User: How does a binder grip a site where exposed strand backbone, nonpolar side chains and positive charges lie side by side? My target is a peptidase S26 domain-containing protein from unclassified Candidatus Saccharibacteria, and my binder is a nanobody.

Target: MKIYRVTGESMEPTYSPGAILLGSGWVSSRPGRVAVLDSRACTRRTQSATGRNHIKRIRRIDQHGVWVEGDNAESSIDSRHVGYIGLEHIEAVIVKKIA

Starting nanobody: QVQLQESGGGLVMTGGSLRLSCAVSGRTSSIDDIAWFRQAPGKEREFVSGMIWSTGTTYSADSVKDRFTISRDKTKNTVYLQMNSLKPEDTAVYYCAADTRYDDVTEIVAGNYNYWGQGTQVTVSS

Backbone model:
Amino acid sequence: MKIYRVTGESMEPTYSPGAILLGSGWVSSRPGRVAVLDSRACTRRTQSATGRNHIKRIRRIDQHGVWVEGDNAESSIDSRHVGYIGLEHIEAVIVKKIA
Amino acid sequence: QVQLQESGGGLVMTGGSLRLSCAVSGRTSSIDDIAWFRQAPGKEREFVSGMIWSTGTTYSADSVKDRFTISRDKTKNTVYLQMNSLKPEDTAVYYCAADTRYDDVTEIVAGNYNYWGQGTQVTVSS
Repeated sequence: MKIYRVTGESMEPTYSPGAILLGSGWVSSRPGRVAVLDSRACTRRTQSATGRNHIKRIRRIDQHGVWVEGDNAESSIDSRHVGYIGLEHIEAVIVKKIA
Repeated sequence: QVQLQESGGGLVMTGGSLRLSCAVSGRTSSIDDIAWFRQAPGKEREFVSGMIWSTGTTYSADSVKDRFTISRDKTKNTVYLQMNSLKPEDTAVYYCAADTRYDDVTEIVAGNYNYWGQGTQVTVSS
């Protein structure tokens, strides 16, 4: 289990900046679940200097990979911009909000 | 840039209490999160307790959540860790750390904090 702090707005209103989430690498990726992605997953634009993680909802998984979207379309750079991502980029699935 | 200075460490008997302080200075408006980490000899730094700077939301590791409380004094820019019911396994150097980089989401591990204090030793004797 890993503890994550939300810092961006891409998952509003589901998760706001400051939310504290519990994630698991043992929970399978499935449509509807929220995933933490490694820094390389959405590389269409320049990554931050830190190369930190992204948080997005899994919309579909098929032969092309994983299609992910932030719940706040106005503030999310995701598959709508970069296309499918590889399953290897999924670090964890969010299992609950703990604060 | 952010500067952090811990104080309040020392020797205490099992079952005792200590209050650690972290004085925060510099560009404090850039802080996303302040957290306490600790490192016992031969071990990696581990997360203890943290606070979201803008909202004051707190969170703690399961191993300490019933015994340790993080708080702050907004007028002094000082963060505290109240440690109660101390055990020998709480013996470690305690560090205050800040994260000032805003991405989408950040795992709460030492490697994701970019400002650190010098540490303060806490020793719990039996």

Model: It has to cover nonpolar surface while replacing the water that polar groups give up. Here the nanobody's CDR3 loop runs along a target strand, pairing with the backbone of target I3, R5, T7 and G8. Numbering is sequential along each chain, not an antibody scheme. All structures and outcomes here are computed, not measured. Each design is compared with the template, meaning the best design so far.

User: Would T106I bind more weakly than the starting template, or more strongly?

Model: Far more weakly, the prediction says. Binder T106 pairs with the backbone of target R5 and hydrogen-bonds to target R52. With isoleucine, no reliable bound arrangement emerges. Both side chains are branched, so the missing hydroxyl is a plausible cause.

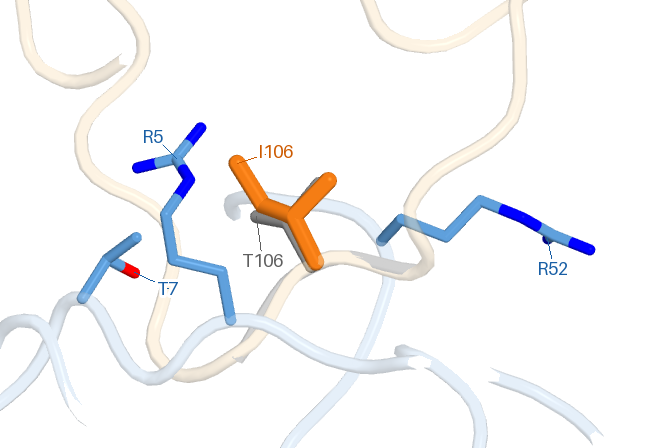
T106I, with the old side chain in gray, the new one in orange and target R5, T7 and R52 in blue. Dashes in these pictures mark polar contacts in a single prediction; some don't hold up in repeat predictions, and the text doesn't count them.

User: Is D103G worse at binding than the template?

Model: No, it is predicted to be far better, and becomes the template. Glycine gives up a salt bridge and packing with target R52, keeps a hydrogen bond to target T7 and adds a backbone bond to target G8. Binder T106 now rests against R52. Glycine's flexibility may let the loop settle more closely onto the target's backbone.

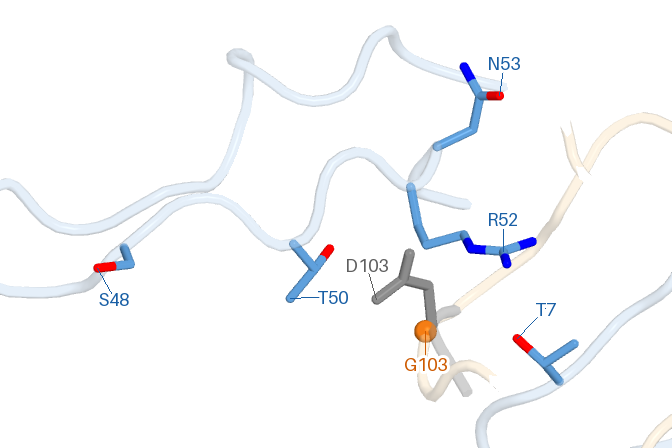
D103G beside target T7, R52 and N53.

User: Would swapping the template for the E107D variant improve our hit?

Model: No, it is a large predicted setback. Binder E107 lies against target K2 and Y4, despite the like charge of target E91 nearby. The aspartate design has no dependable placement. Since the charge is unchanged, glutamate's extra reach probably matters.

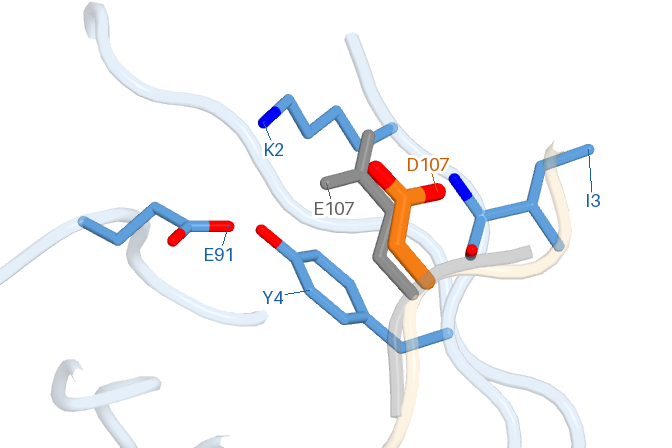
E107D beside target K2, Y4 and E91.

User: Does I108L leave affinity intact?

Model: No, predicted affinity drops sharply. Leucine keeps the backbone bond to target I3 and the packing against target I3 and R5, losing only target Y4. That small difference hardly explains the drop, though isoleucine's preference for strand geometry may contribute.

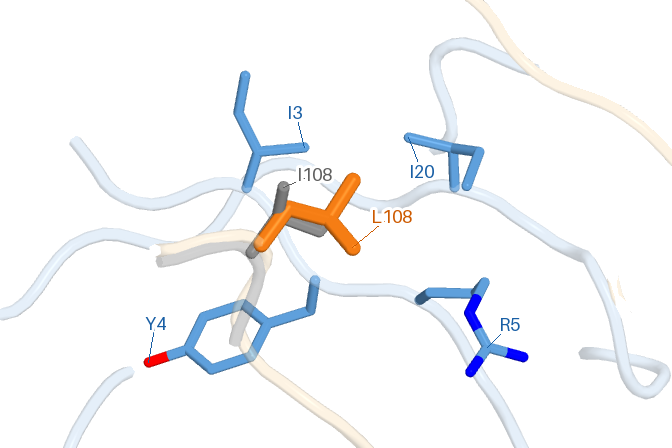
I108L among target I3, Y4, R5 and I20.

User: Would I52S bind more weakly or more strongly?

Model: Probably neither: predicted binding is roughly equal, so the template stays. Binder I52, in CDR2, contacts target R5 and G18, whereas serine only grazes G18. Binder Y59 gains contact with target I3 and I98, which may compensate.

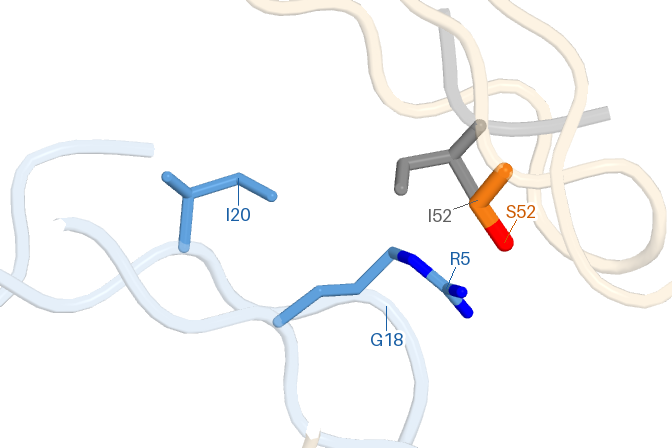
I52S near target R5, G18 and I20.

User: Is D99H a poorer binder than the template?

Model: Yes, much poorer in the prediction. Binder D99, in CDR3, forms salt bridges with target R5 and R52. Histidine makes neither and merely brushes R5, while binder T106 loses its hydrogen bond to R52. A negative charge seems to help hold both arginines in place.

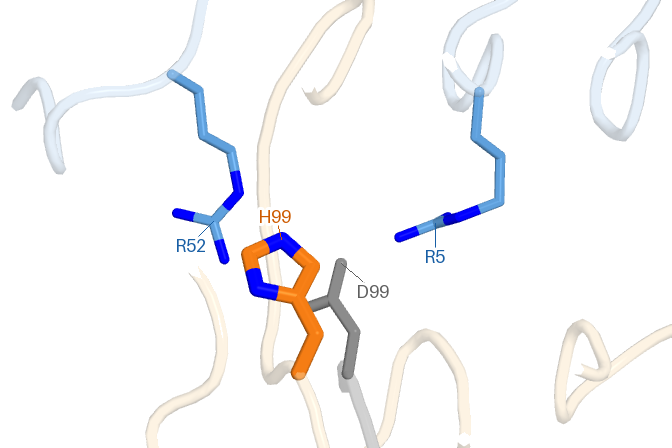
D99H with target R5 and R52.

User: Would moving to D104S improve our hit?

Model: No, a large setback is expected. Besides its backbone bonds, binder D104 hydrogen-bonds to target S10 and the backbone of target I55, and forms a salt bridge with target K56. Serine yields no convincing complex, perhaps because it is too short and lacks the charge to sustain that network.

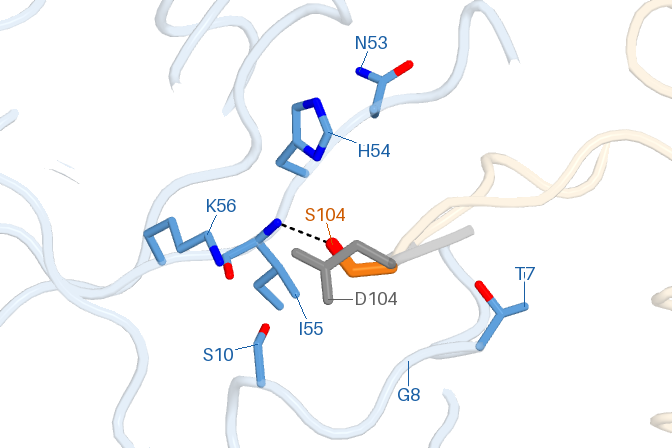
D104S near target S10, H54, I55 and K56.

User: Does D33F/T57S/E107R preserve affinity?

Model: No, computed affinity falls. In CDR1, F33 still touches target R5 but loses the aspartate's salt bridge. Binder position 57, in CDR2, makes no lasting contact either way. R107 still lies against target K2 and Y4, but puts a positive charge beside the lysine. Either charge change could hurt, and their effects cannot be separated.

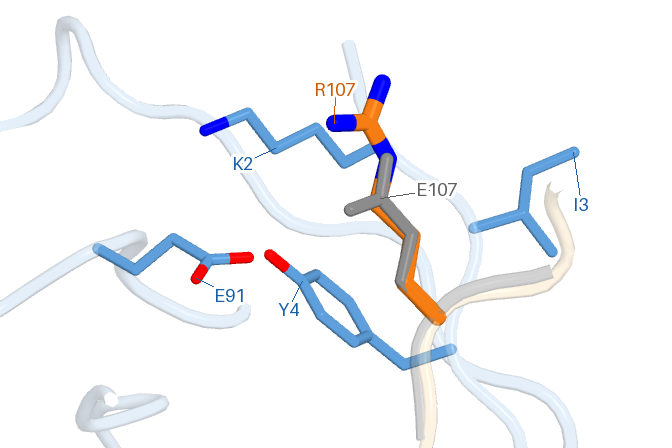
E107R beside target K2, Y4 and E91.

User: Would G56D/Y102R/D104E bind more weakly than the template, or more strongly?

Model: More strongly, by prediction, and all three mutations carry forward. Binder E104 retains the aspartate's polar network and adds packing against target S10. Binder position 56, in CDR2, has no stable contact before or after, and position 102 goes from skimming target T50 and R52 to skimming target T7 and R52. The longer acid may fit better, but no single mutation can take the credit.

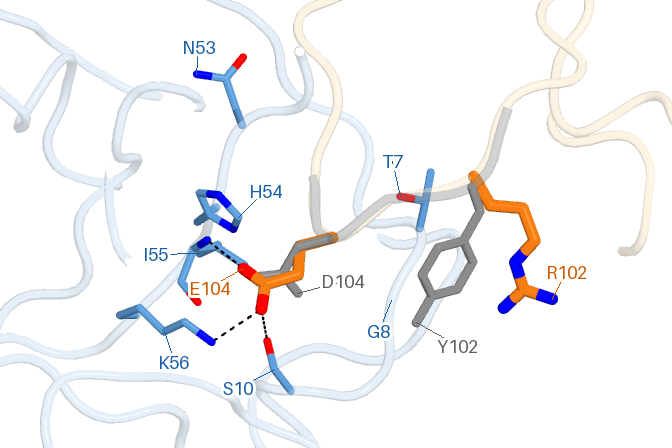
D104E and Y102R with target T7, S10, H54 and K56.

User: Is I108D worse at binding than this template?

Model: Yes, it is modelled as far worse. Binder I108 pairs with the backbone of target I3 and nestles against target I3 and R5. With aspartate, no trustworthy complex appears. A short, charged group probably suits this packing role poorly, even near an arginine.

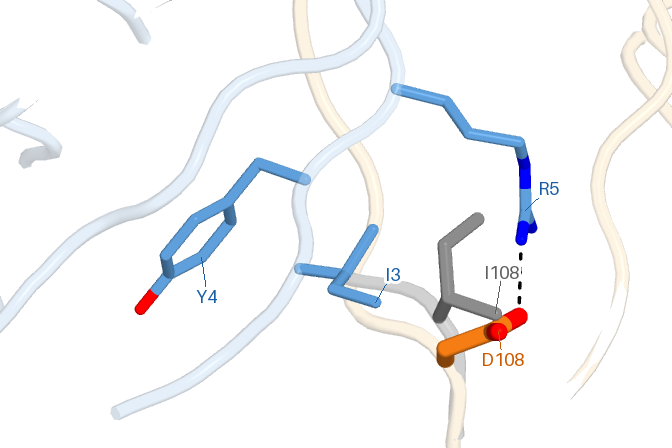
I108D beside target I3, Y4 and R5.

User: Would adopting E104Y improve our hit?

Model: No, the prediction is a major setback. Tyrosine keeps the backbone bonds to target T7 and G8 and the contact with target H54. It loses the hydrogen bonds to target S10 and I55 and the salt bridge to target K56, suggesting that a ring cannot replace the carboxylate.

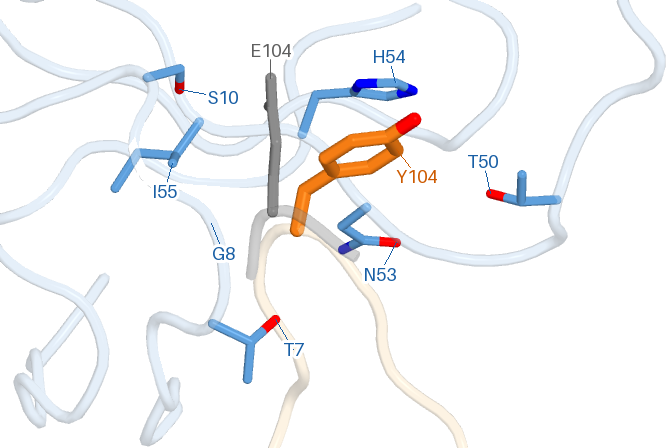
E104Y near target T7, G8, S10 and H54.

User: Does E104H leave affinity intact?

Model: No, predicted affinity drops, though less severely than with tyrosine. Histidine likewise holds on to target T7, G8 and H54 while losing S10, I55 and K56. This again points to the acid, but the contacts do not explain why the two rings differ.

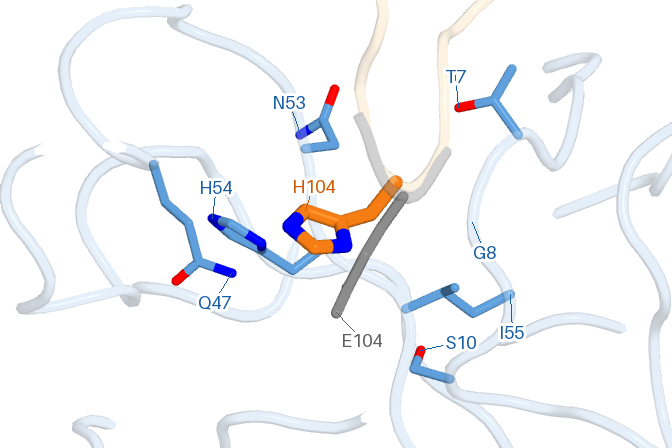
E104H near target S10, Q47, H54 and I55.

User: Would D99V weaken binding or strengthen it?

Model: It is expected to weaken it greatly. Valine scarcely reaches target R5, and the salt bridges to target R5 and R52 vanish. Binder R101 also trades its packing against R52 for a hydrogen bond to the backbone of target T50. As with histidine here, the lost charge is the likely problem.

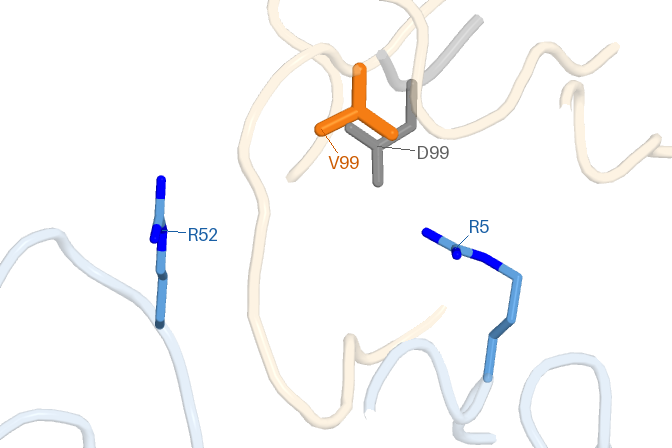
D99V with target R5 and R52.

User: Is Y59F/D99N/E104V a worse binder than the template?

Model: Yes, far worse in the prediction, with no credible bound position. In the template, Y59 of CDR2 touches target I20, D99 pairs with target R5 and R52, and E104 pairs with target K56. Removing both acids is a reasonable explanation, but the effect of each mutation, including Y59F, is unresolved.

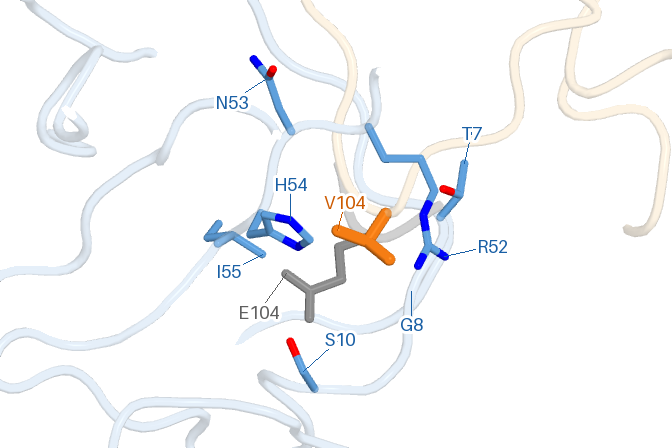
E104V among target T7, S10, H54 and I55.

User: Would replacing the template with V105A be an improvement?

Model: No, it is a large computed setback. Binder V105 sits among target Y4, V6, N53, H54 and I55, and alanine reaches only I55. Contacts also shift elsewhere, with binder I108 losing its packing against target I3. A lone methyl group apparently leaves this pocket underfilled.

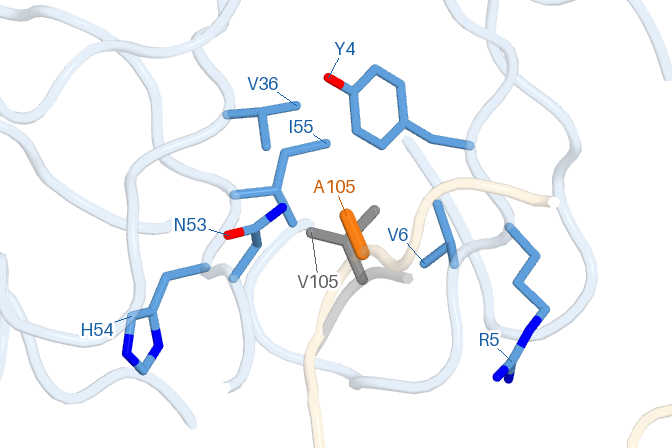
V105A among target Y4, V6, V36 and I55.

User: Does I52V leave affinity unchanged?

Model: No, predicted affinity actually increases, and this design becomes the template. Valine keeps contact with target G18 and I20 but lets go of target R5. Binder T57 now meets target A99, and binder Y59 meets target I3. A slightly smaller side chain may let CDR2 settle closer while preserving packing that serine gives up.

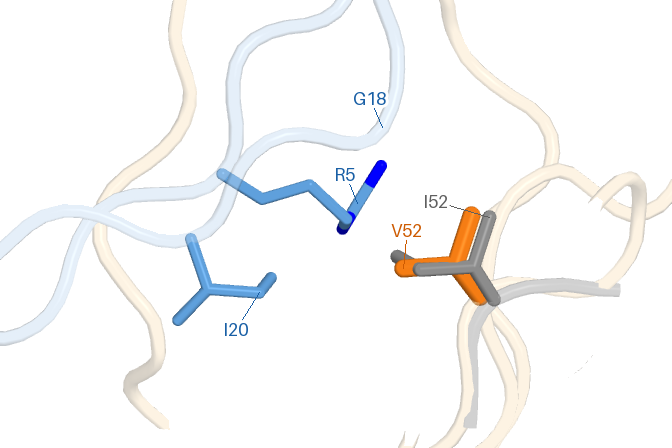
I52V near target R5, G18 and I20.

User: Would R102I/V105I/N112H bind more weakly or more strongly?

Model: More weakly, as modelled. Binder I102 gains a backbone hydrogen bond with target R52, while H112 loses the one that N112 makes. I105 additionally reaches target V36 and swaps a backbone bond with target N53 for one with target T7. Neighboring E104 loses packing against target S10 and I55. Crowding is possible, but any of these CDR3 mutations could be responsible.

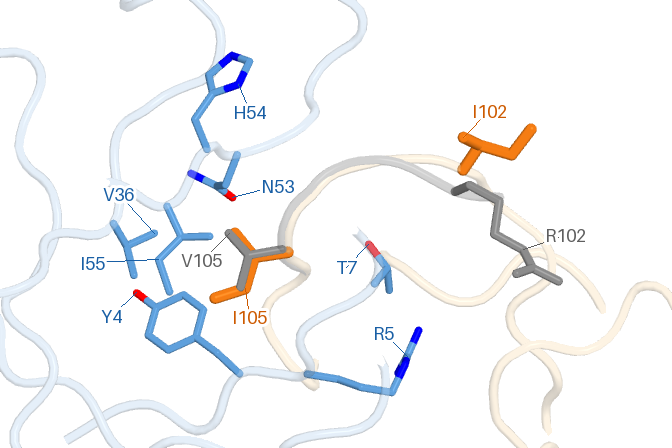
V105I and R102I with target Y4, T7, V36 and N53.

User: Is V105H worse at binding than the template?

Model: Yes, it is predicted to be much worse. Histidine adds hydrogen bonds with target T7 and I55 but loses valine's packing against target Y4 and V6. Binder G103 also loses its backbone bond to target G8. The new polar contacts, including a salt bridge from binder E107 to target K2, seem unable to make up for a snug nonpolar fit.

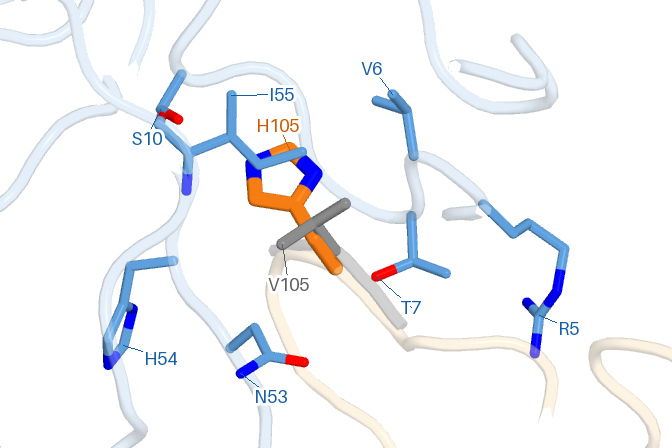
V105H among target V6, T7, N53 and I55.

User: Which design is best overall?

Model: The one carrying I52V/G56D/Y102R/D103G/D104E. It is predicted to bind far better than the starting nanobody, and its interface is modelled with confidence.

Final nanobody: QVQLQESGGGLVMTGGSLRLSCAVSGRTSSIDDIAWFRQAPGKEREFVSGMVWSTDTTYSADSVKDRFTISRDKTKNTVYLQMNSLKPEDTAVYYCAADTRRGEVTEIVAGNYNYWGQGTQVTVSS

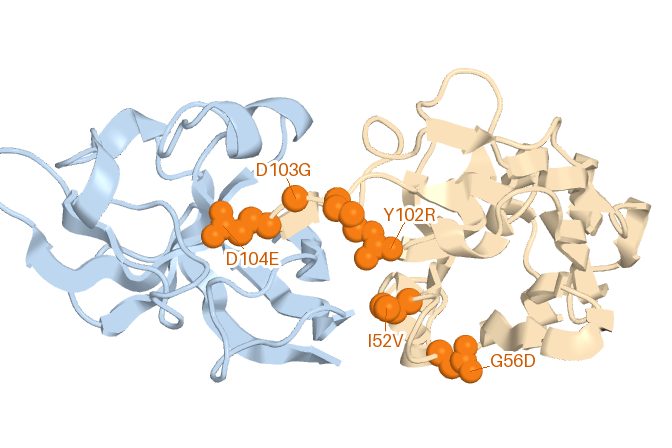
The whole final complex, with the target in pale blue, the binder in pale orange and side chains that differ from the start as orange spheres.

User: What does this target want from a binder?

Model: The predictions favor an interface carried by binder positions 103 to 108, paired with the target's backbone. They favor glycine at 103, an acid at 104 for target S10 and K56, and valine at 105 against target Y4, V6 and I55. Next come threonine at 106 for target R52, glutamate at 107 along target K2 and Y4, and isoleucine at 108 against target I3. Supporting that stretch, they favor aspartate at binder 99 to bridge target R5 and R52, and a compact valine at binder 52.

They argue against removing the acids at 99 and 104, shrinking 105 or making it polar, and putting an acid at 108. Even mild-looking mutations such as E107D and I108L are predicted to be costly, so length and branching appear to matter along this strand as well as charge.